Q: What surface of the target does this minibinder cover?

A: Mostly the strands, with adjoining loops, of a YCII-related domain-containing protein from Alphaproteobacteria. The structures and outcomes here are all predictions, with no measured affinities behind them.

Q: The target sequence is: MALLVSVTRVSHIPVGPELEEFHAAHKELFGDAAGKLIFLRDPNDANQAAVVGEVHDLEKMRAISRTPEGDAMMRKFGFVEQLSYFLEDD

The 70-residue starting binder, our first baseline, is: GPLTQEQVIQTIKNMFKGYIKQYGKDYLRAVLDQQVEEAKEEGMKLPERLKRFLDRIYEEALKEVEEEES

Predicted starting complex, target first:
Amino acid sequence: MALLVSVTRVSHIPVGPELEEFHAAHKELFGDAAGKLIFLRDPNDANQAAVVGEVHDLEKMRAISRTPEGDAMMRKFGFVEQLSYFLEDD
Amino acid sequence: GPLTQEQVIQTIKNMFKGYIKQYGKDYLRAVLDQQVEEAKEEGMKLPERLKRFLDRIYEEALKEVEEEES
């Protein structure tokens, strides 16, 4: 199990009802492979966010992300390009 | 290859510095604590890991802002 810590280019960050919709879609697709994502908006760049979440099964998470459905879902909710990330293991 | 861990950490620290300068340290402290509590309520397995990461970046960002304003 690891903590995914990333910086991501976004078209927008989901808020309110859209954020609830994103969390539901993310849970439906990723199930037990990944936990809920936390967004922190860059106060100096509206198109950048920090995204942090638990990863329970990295290989499964990556496989789901690579499917057309997974990619389309993330793009629908504003993900454009993950610039960099690391996994903080324990 | 993947980008460096240092670059990710520095970018997030710059975000925290921005929040501290715009809204104050107590505001950011409260936001971060709420994120950890919500993660616990929603079943995050290792919320202490999230807390340690956020606290580390918060303390570094606060220190840098204080040095810049001294």

What does the binder replacement set G1->S/Y19->S/P47->V do?

A: It is predicted to be strongly deleterious, and no reliable complex emerges. Of the three, only Y19 in helix 1 has steady contacts beforehand, resting on target L40 and P43 and hydrogen bonding to the R41 backbone. Losing these may matter, but the replacements cannot be separated.

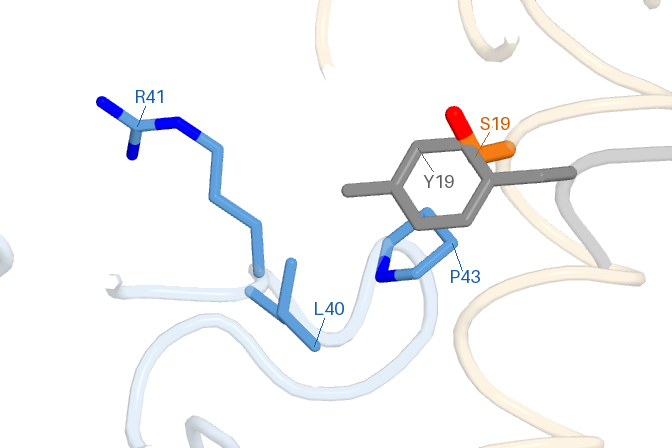
Binder Y19->S near target L40, R41 and P43, with the old side chain gray, the new one orange and target residues blue. The close-ups each come from a single predicted structure, whose polar contacts are dashed; the text follows the consensus of the predictions, so the two can differ.

Q: What about I9->R/K45->A/R49->K?

A: This round is predicted to be neutral, so the baseline stays. In helix 1, R9 still meets target F86 and adds a salt bridge to E88. In helix 3, K49 retains the bridge to target D90. Loop residue A45 keeps its hydrogen bond to target E54, which needs only the binder's backbone.

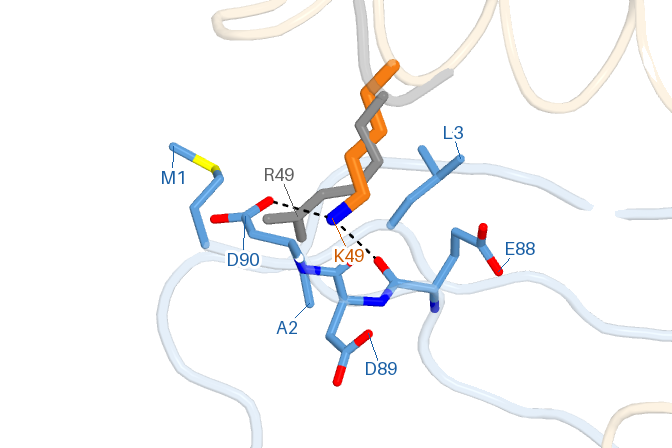
Binder R49->K near target M1, L3, E88, D89 and D90.

Q: And V8->W/E42->Q/L46->A?

A: These are predicted to diminish binding sharply, leaving the binder's placement uncertain. In the baseline, V8 nestles against target V5 and S84 to F86, E42 pairs with target K36, and L46 touches target M1. Crowding by tryptophan, the lost charge or the shortened side chain could each contribute.

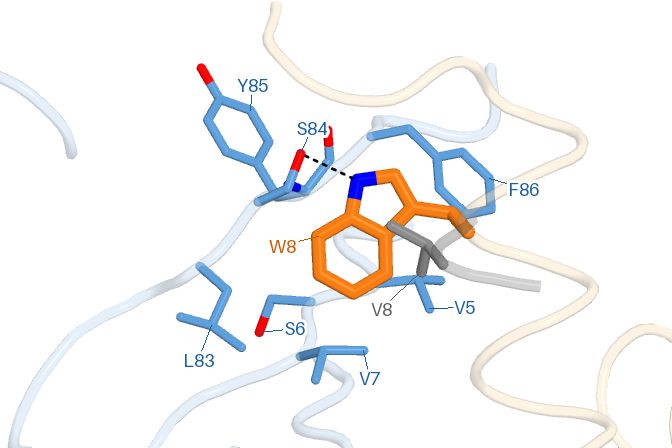
Binder V8->W near target V5, V7, S84, Y85 and F86.

Q: How does Q35->Y, in helix 2, fare?

A: It is predicted to boost binding and enters the baseline. Glutamine touches only target I38, whereas tyrosine spreads over I38, F39, L40 and V52 and hydrogen bonds to the I38 backbone. A broad ring with a polar tip appears well suited to this hydrophobic strand surface.

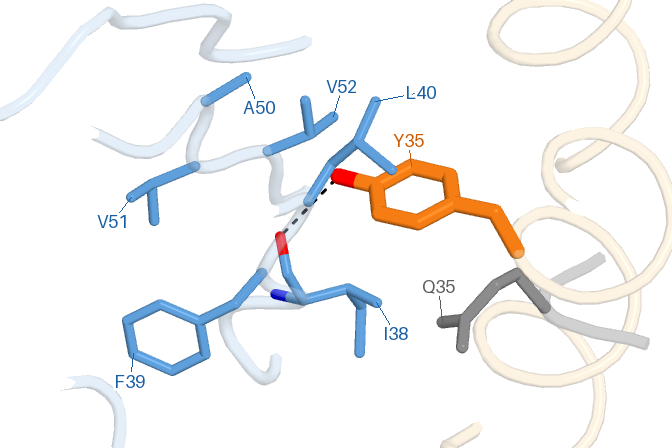
Binder Q35->Y near target I38, F39, L40 and V52.

Q: What happens with K45->E, in the loop after helix 2?

A: It is predicted to be highly deleterious. Lysine lies against target M1 and H56, with its backbone bonded to E54, while glutamate holds no lasting contact. Repulsion from the acidic target E54 is a plausible cause.

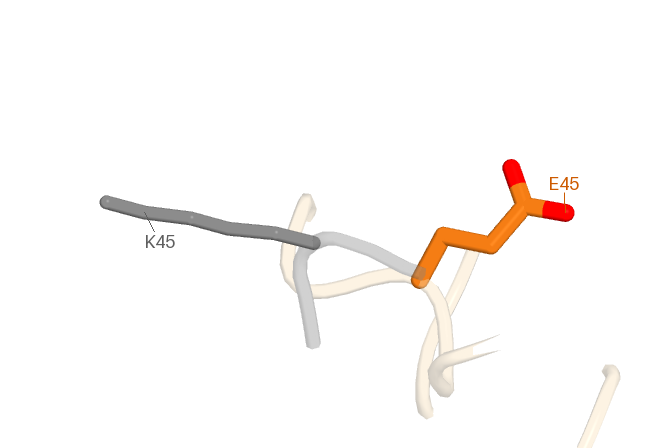
Binder K45->E, with the old binder laid onto the new pose and no target residue near enough to draw.

Q: And Y19->T/E42->D/R49->K, one in each helix?

A: This design is predicted to bind more tightly, and all three carry forward. Binder D42 keeps the salt bridge to target K36. At position 49, hydrogen bonding shifts from the backbone of target M1 to those of E88 and D89. T19 only grazes the target, so the tyrosine's contacts seem dispensable here. This round alone credits no single replacement.

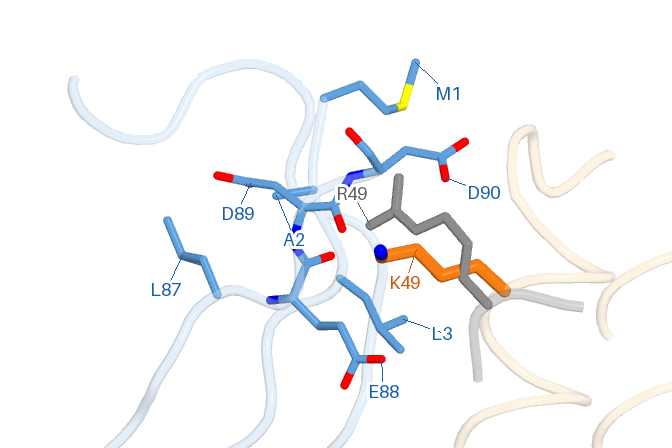
Binder R49->K near target M1, A2, L3, E88 and D89.

Q: What comes of P2->M/V8->T/V31->E/R52->Y?

A: The set is predicted to be beneficial and becomes the baseline. In the opening loop, M2 settles against target L83 and S84, which proline hardly reaches, and the hydroxyl of T8 bonds to target S84. Position 31 has no steady contact either way, and Y52 gives up a salt bridge to target D90. The gains around target S84 may outweigh that loss.

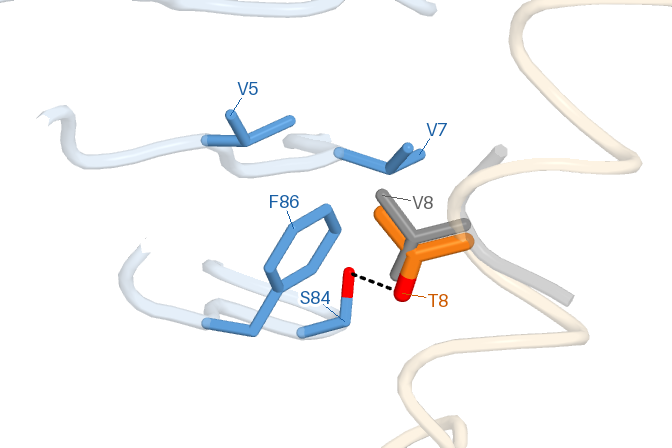
Binder V8->T near target V5, V7, S84 and F86.

Q: What does K45->E do on this baseline?

A: It is predicted to diminish binding. This time the backbone bond to target E54 and the contact with M1 survive, so lost contacts explain little. Having two acids close together remains a likely cost.

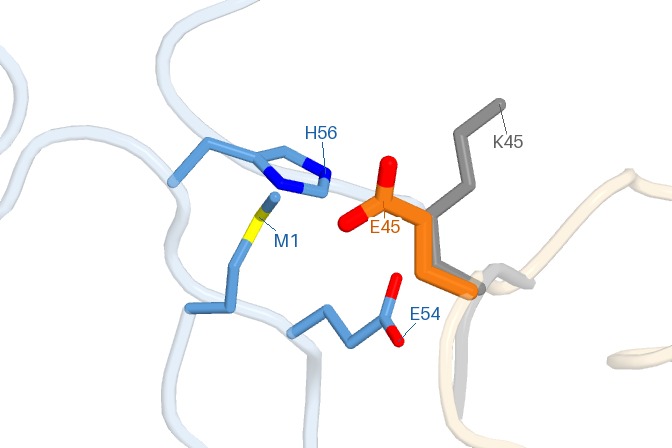
Binder K45->E near target M1, E54 and H56.

Q: How about T11->I/D42->F/L46->F?

A: That variant is predicted to bind more weakly. F42 still touches target K36 but cannot form a salt bridge, and loop residue F46 loses leucine's contact with target M1. In helix 1, I11 meets target V7 as threonine does, making the phenylalanines the likelier causes.

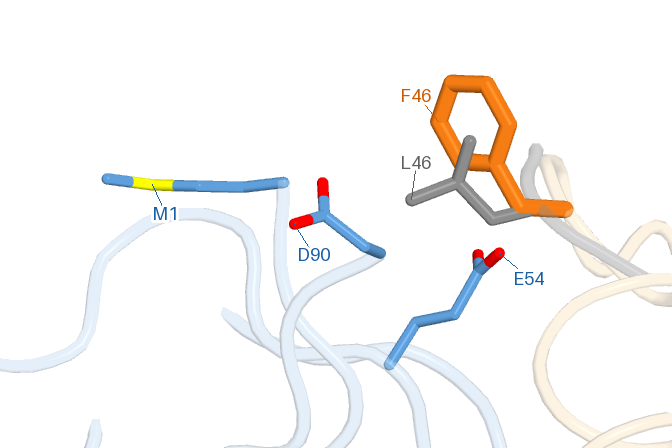
Binder L46->F near target M1, E54 and D90.

Q: And T8->Q/T11->I/Y58->F?

A: Together they are predicted to boost binding, and all join the baseline. The longer Q8 trades a hydrogen bond with target S84 for one with the V7 backbone. Binder I11 stays against V7, and binder L3 and I12 now reach it too, suggesting better burial of that valine. Position 58, in helix 3, makes no steady contact before or after.

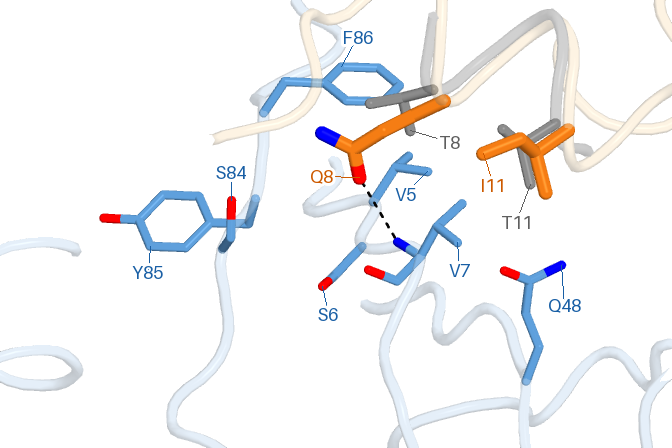
Binder T8->Q/T11->I near target V5, V7, S84 and F86.

Q: What is the effect of M15->F/K45->Y/K49->F?

A: The combination is predicted to be strongly deleterious. All three rings touch the target, but F49 cannot make lysine's hydrogen bonds to the backbone of target E88 and D89. Several contacts with target V7 also vanish, perhaps because the bulky F15 shifts helix 1.

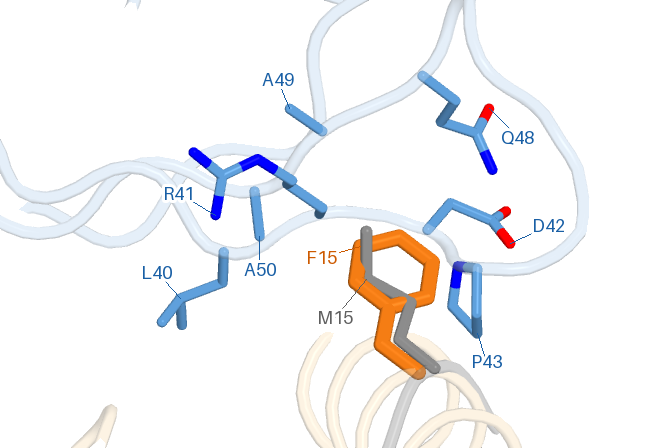
Binder M15->F near target R41, D42, P43, Q48, A49 and A50.

Q: What about M2->H/Q5->V/F53->E?

A: They are predicted to diminish binding greatly, with no dependable bound arrangement. In the baseline, M2 touches target S84, Q5 touches target F86, and F53 in helix 3 covers target L3, V5 and E88. Glutamate would put a negative charge beside two hydrophobic residues and an acid, a plausible though unisolated cause.

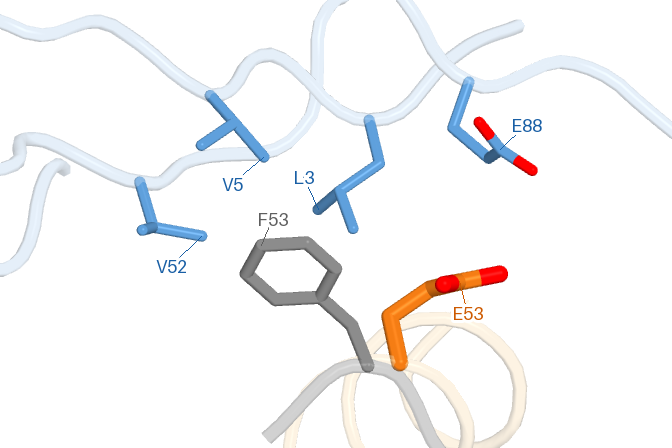
Binder F53->E near target L3, V5, V52 and E88.

Q: And I12->V/M15->H/K49->R?

A: This design is predicted to bind far more weakly. The smaller V12 loses target V7 and only brushes A50. H15 bonds to the backbone of target R41 but abandons methionine's contacts with Q48, A49 and A50. Binder R49 keeps lysine's hydrogen bonds, so poorer packing along helix 1 seems the better explanation.

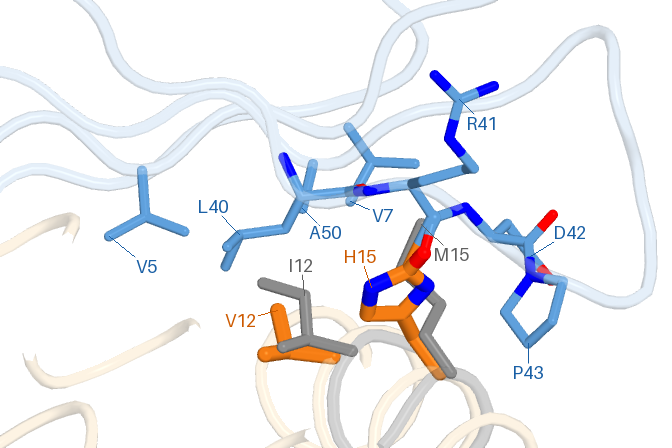
Binder I12->V/M15->H near target V5, V7, L40, R41 and A50.

Q: How does L54->E, in helix 3, turn out?

A: It is predicted to be deleterious. Leucine only skims target L40 and glutamate has no steady contact, so the interface hardly explains it. The charge may disturb packing among the binder's own helices.

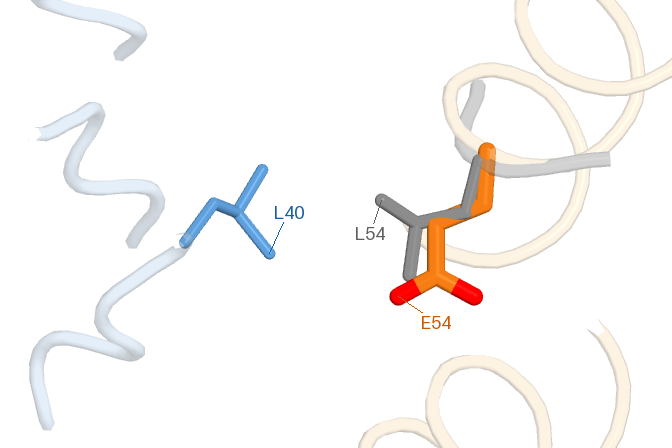
Binder L54->E near target L40.

Q: What of Q5->F/I12->F/M15->K, all in helix 1?

A: They are predicted to diminish binding severely, and the binder cannot be placed with confidence. In the baseline, Q5 lies on target F86, while I12 and M15 converge on target A50. Added bulk or a buried charge could disrupt that fit.

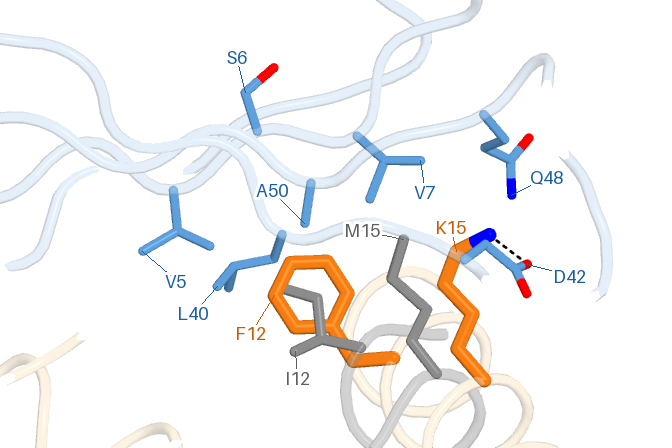
Binder I12->F/M15->K near target V7, L40, D42, Q48 and A50.

Q: And L32->F/K49->Y/L50->V, in helices 2 and 3?

A: This round is predicted to be highly deleterious. Position 32 stays marginal to the interface. Y49 keeps the bond to the backbone of target D89 but loses that to E88, and the shorter V50 leaves target I38 and V52 for L3. Contacts with target V7 also thin out, so the cost may be shared.

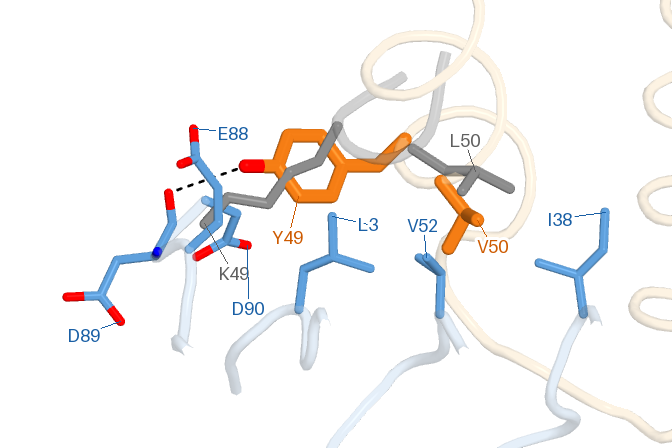
Binder K49->Y/L50->V near target L3, I38, V52, E88 and D89.

Q: What does D42->E, in helix 2, do?

A: It is predicted to diminish binding. Both acids form a salt bridge with target K36, so the contacts leave the preference unexplained. Aspartate may lose less flexibility on pairing, and the result suggests it contributes to the earlier gain from Y19->T/E42->D/R49->K.

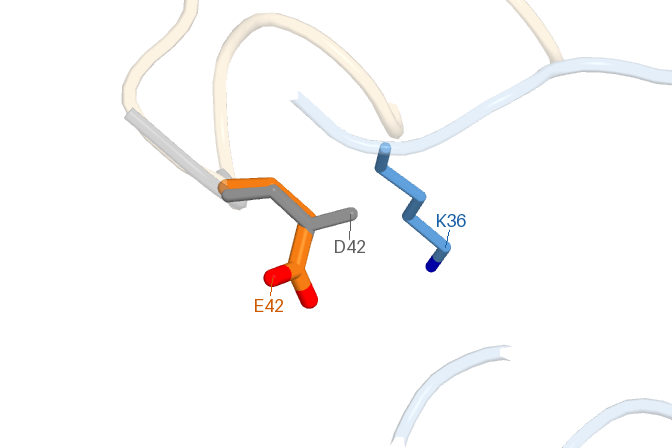
Binder D42->E near target K36.

Q: Which design is best overall?

A: The baseline reached with T8->Q/T11->I/Y58->F, which has a confidently modelled interface and is predicted to bind far more tightly than the start. In all, it carries P2->M/V8->Q/T11->I/Y19->T/V31->E/Q35->Y/E42->D/R49->K/R52->Y/Y58->F.

Its sequence is: GMLTQEQQIQIIKNMFKGTIKQYGKDYLRAELDQYVEEAKEDGMKLPEKLKYFLDRIFEEALKEVEEEES

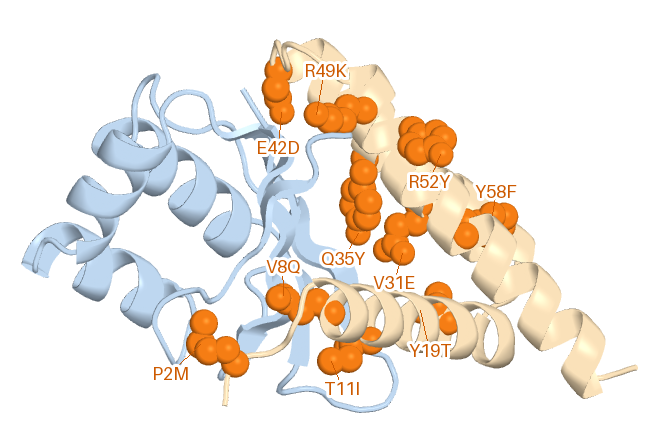
The whole final complex, with the target pale blue, the binder pale orange and side chains that differ from the start as orange spheres.

Q: So what does this target want from a binder?

A: The predictions favor fitted hydrophobic side chains over the strands, edged by polar contacts. Single replacements give the clearest preferences: tyrosine at binder position 35 over target I38 to L40, aspartate at 42 facing target K36, lysine over glutamate at 45 beside target E54, and leucine over glutamate at 54.

Grouped replacements suggest more. Binder Q8, I11 and I12 gather around target V7, and the flexible M15 lies along target Q48 to A50. Binder L50 covers target I38 and V52, F53 covers target L3 and V5, and K49 donates hydrogen bonds to the backbone of target E88 and D89.

The predictions disfavor acids at binder positions 45 and 54. Less certainly, they argue against charge at 15 or 53, smaller side chains at 12 or 50, and aromatic bulk at 8, 12, 15 or 49.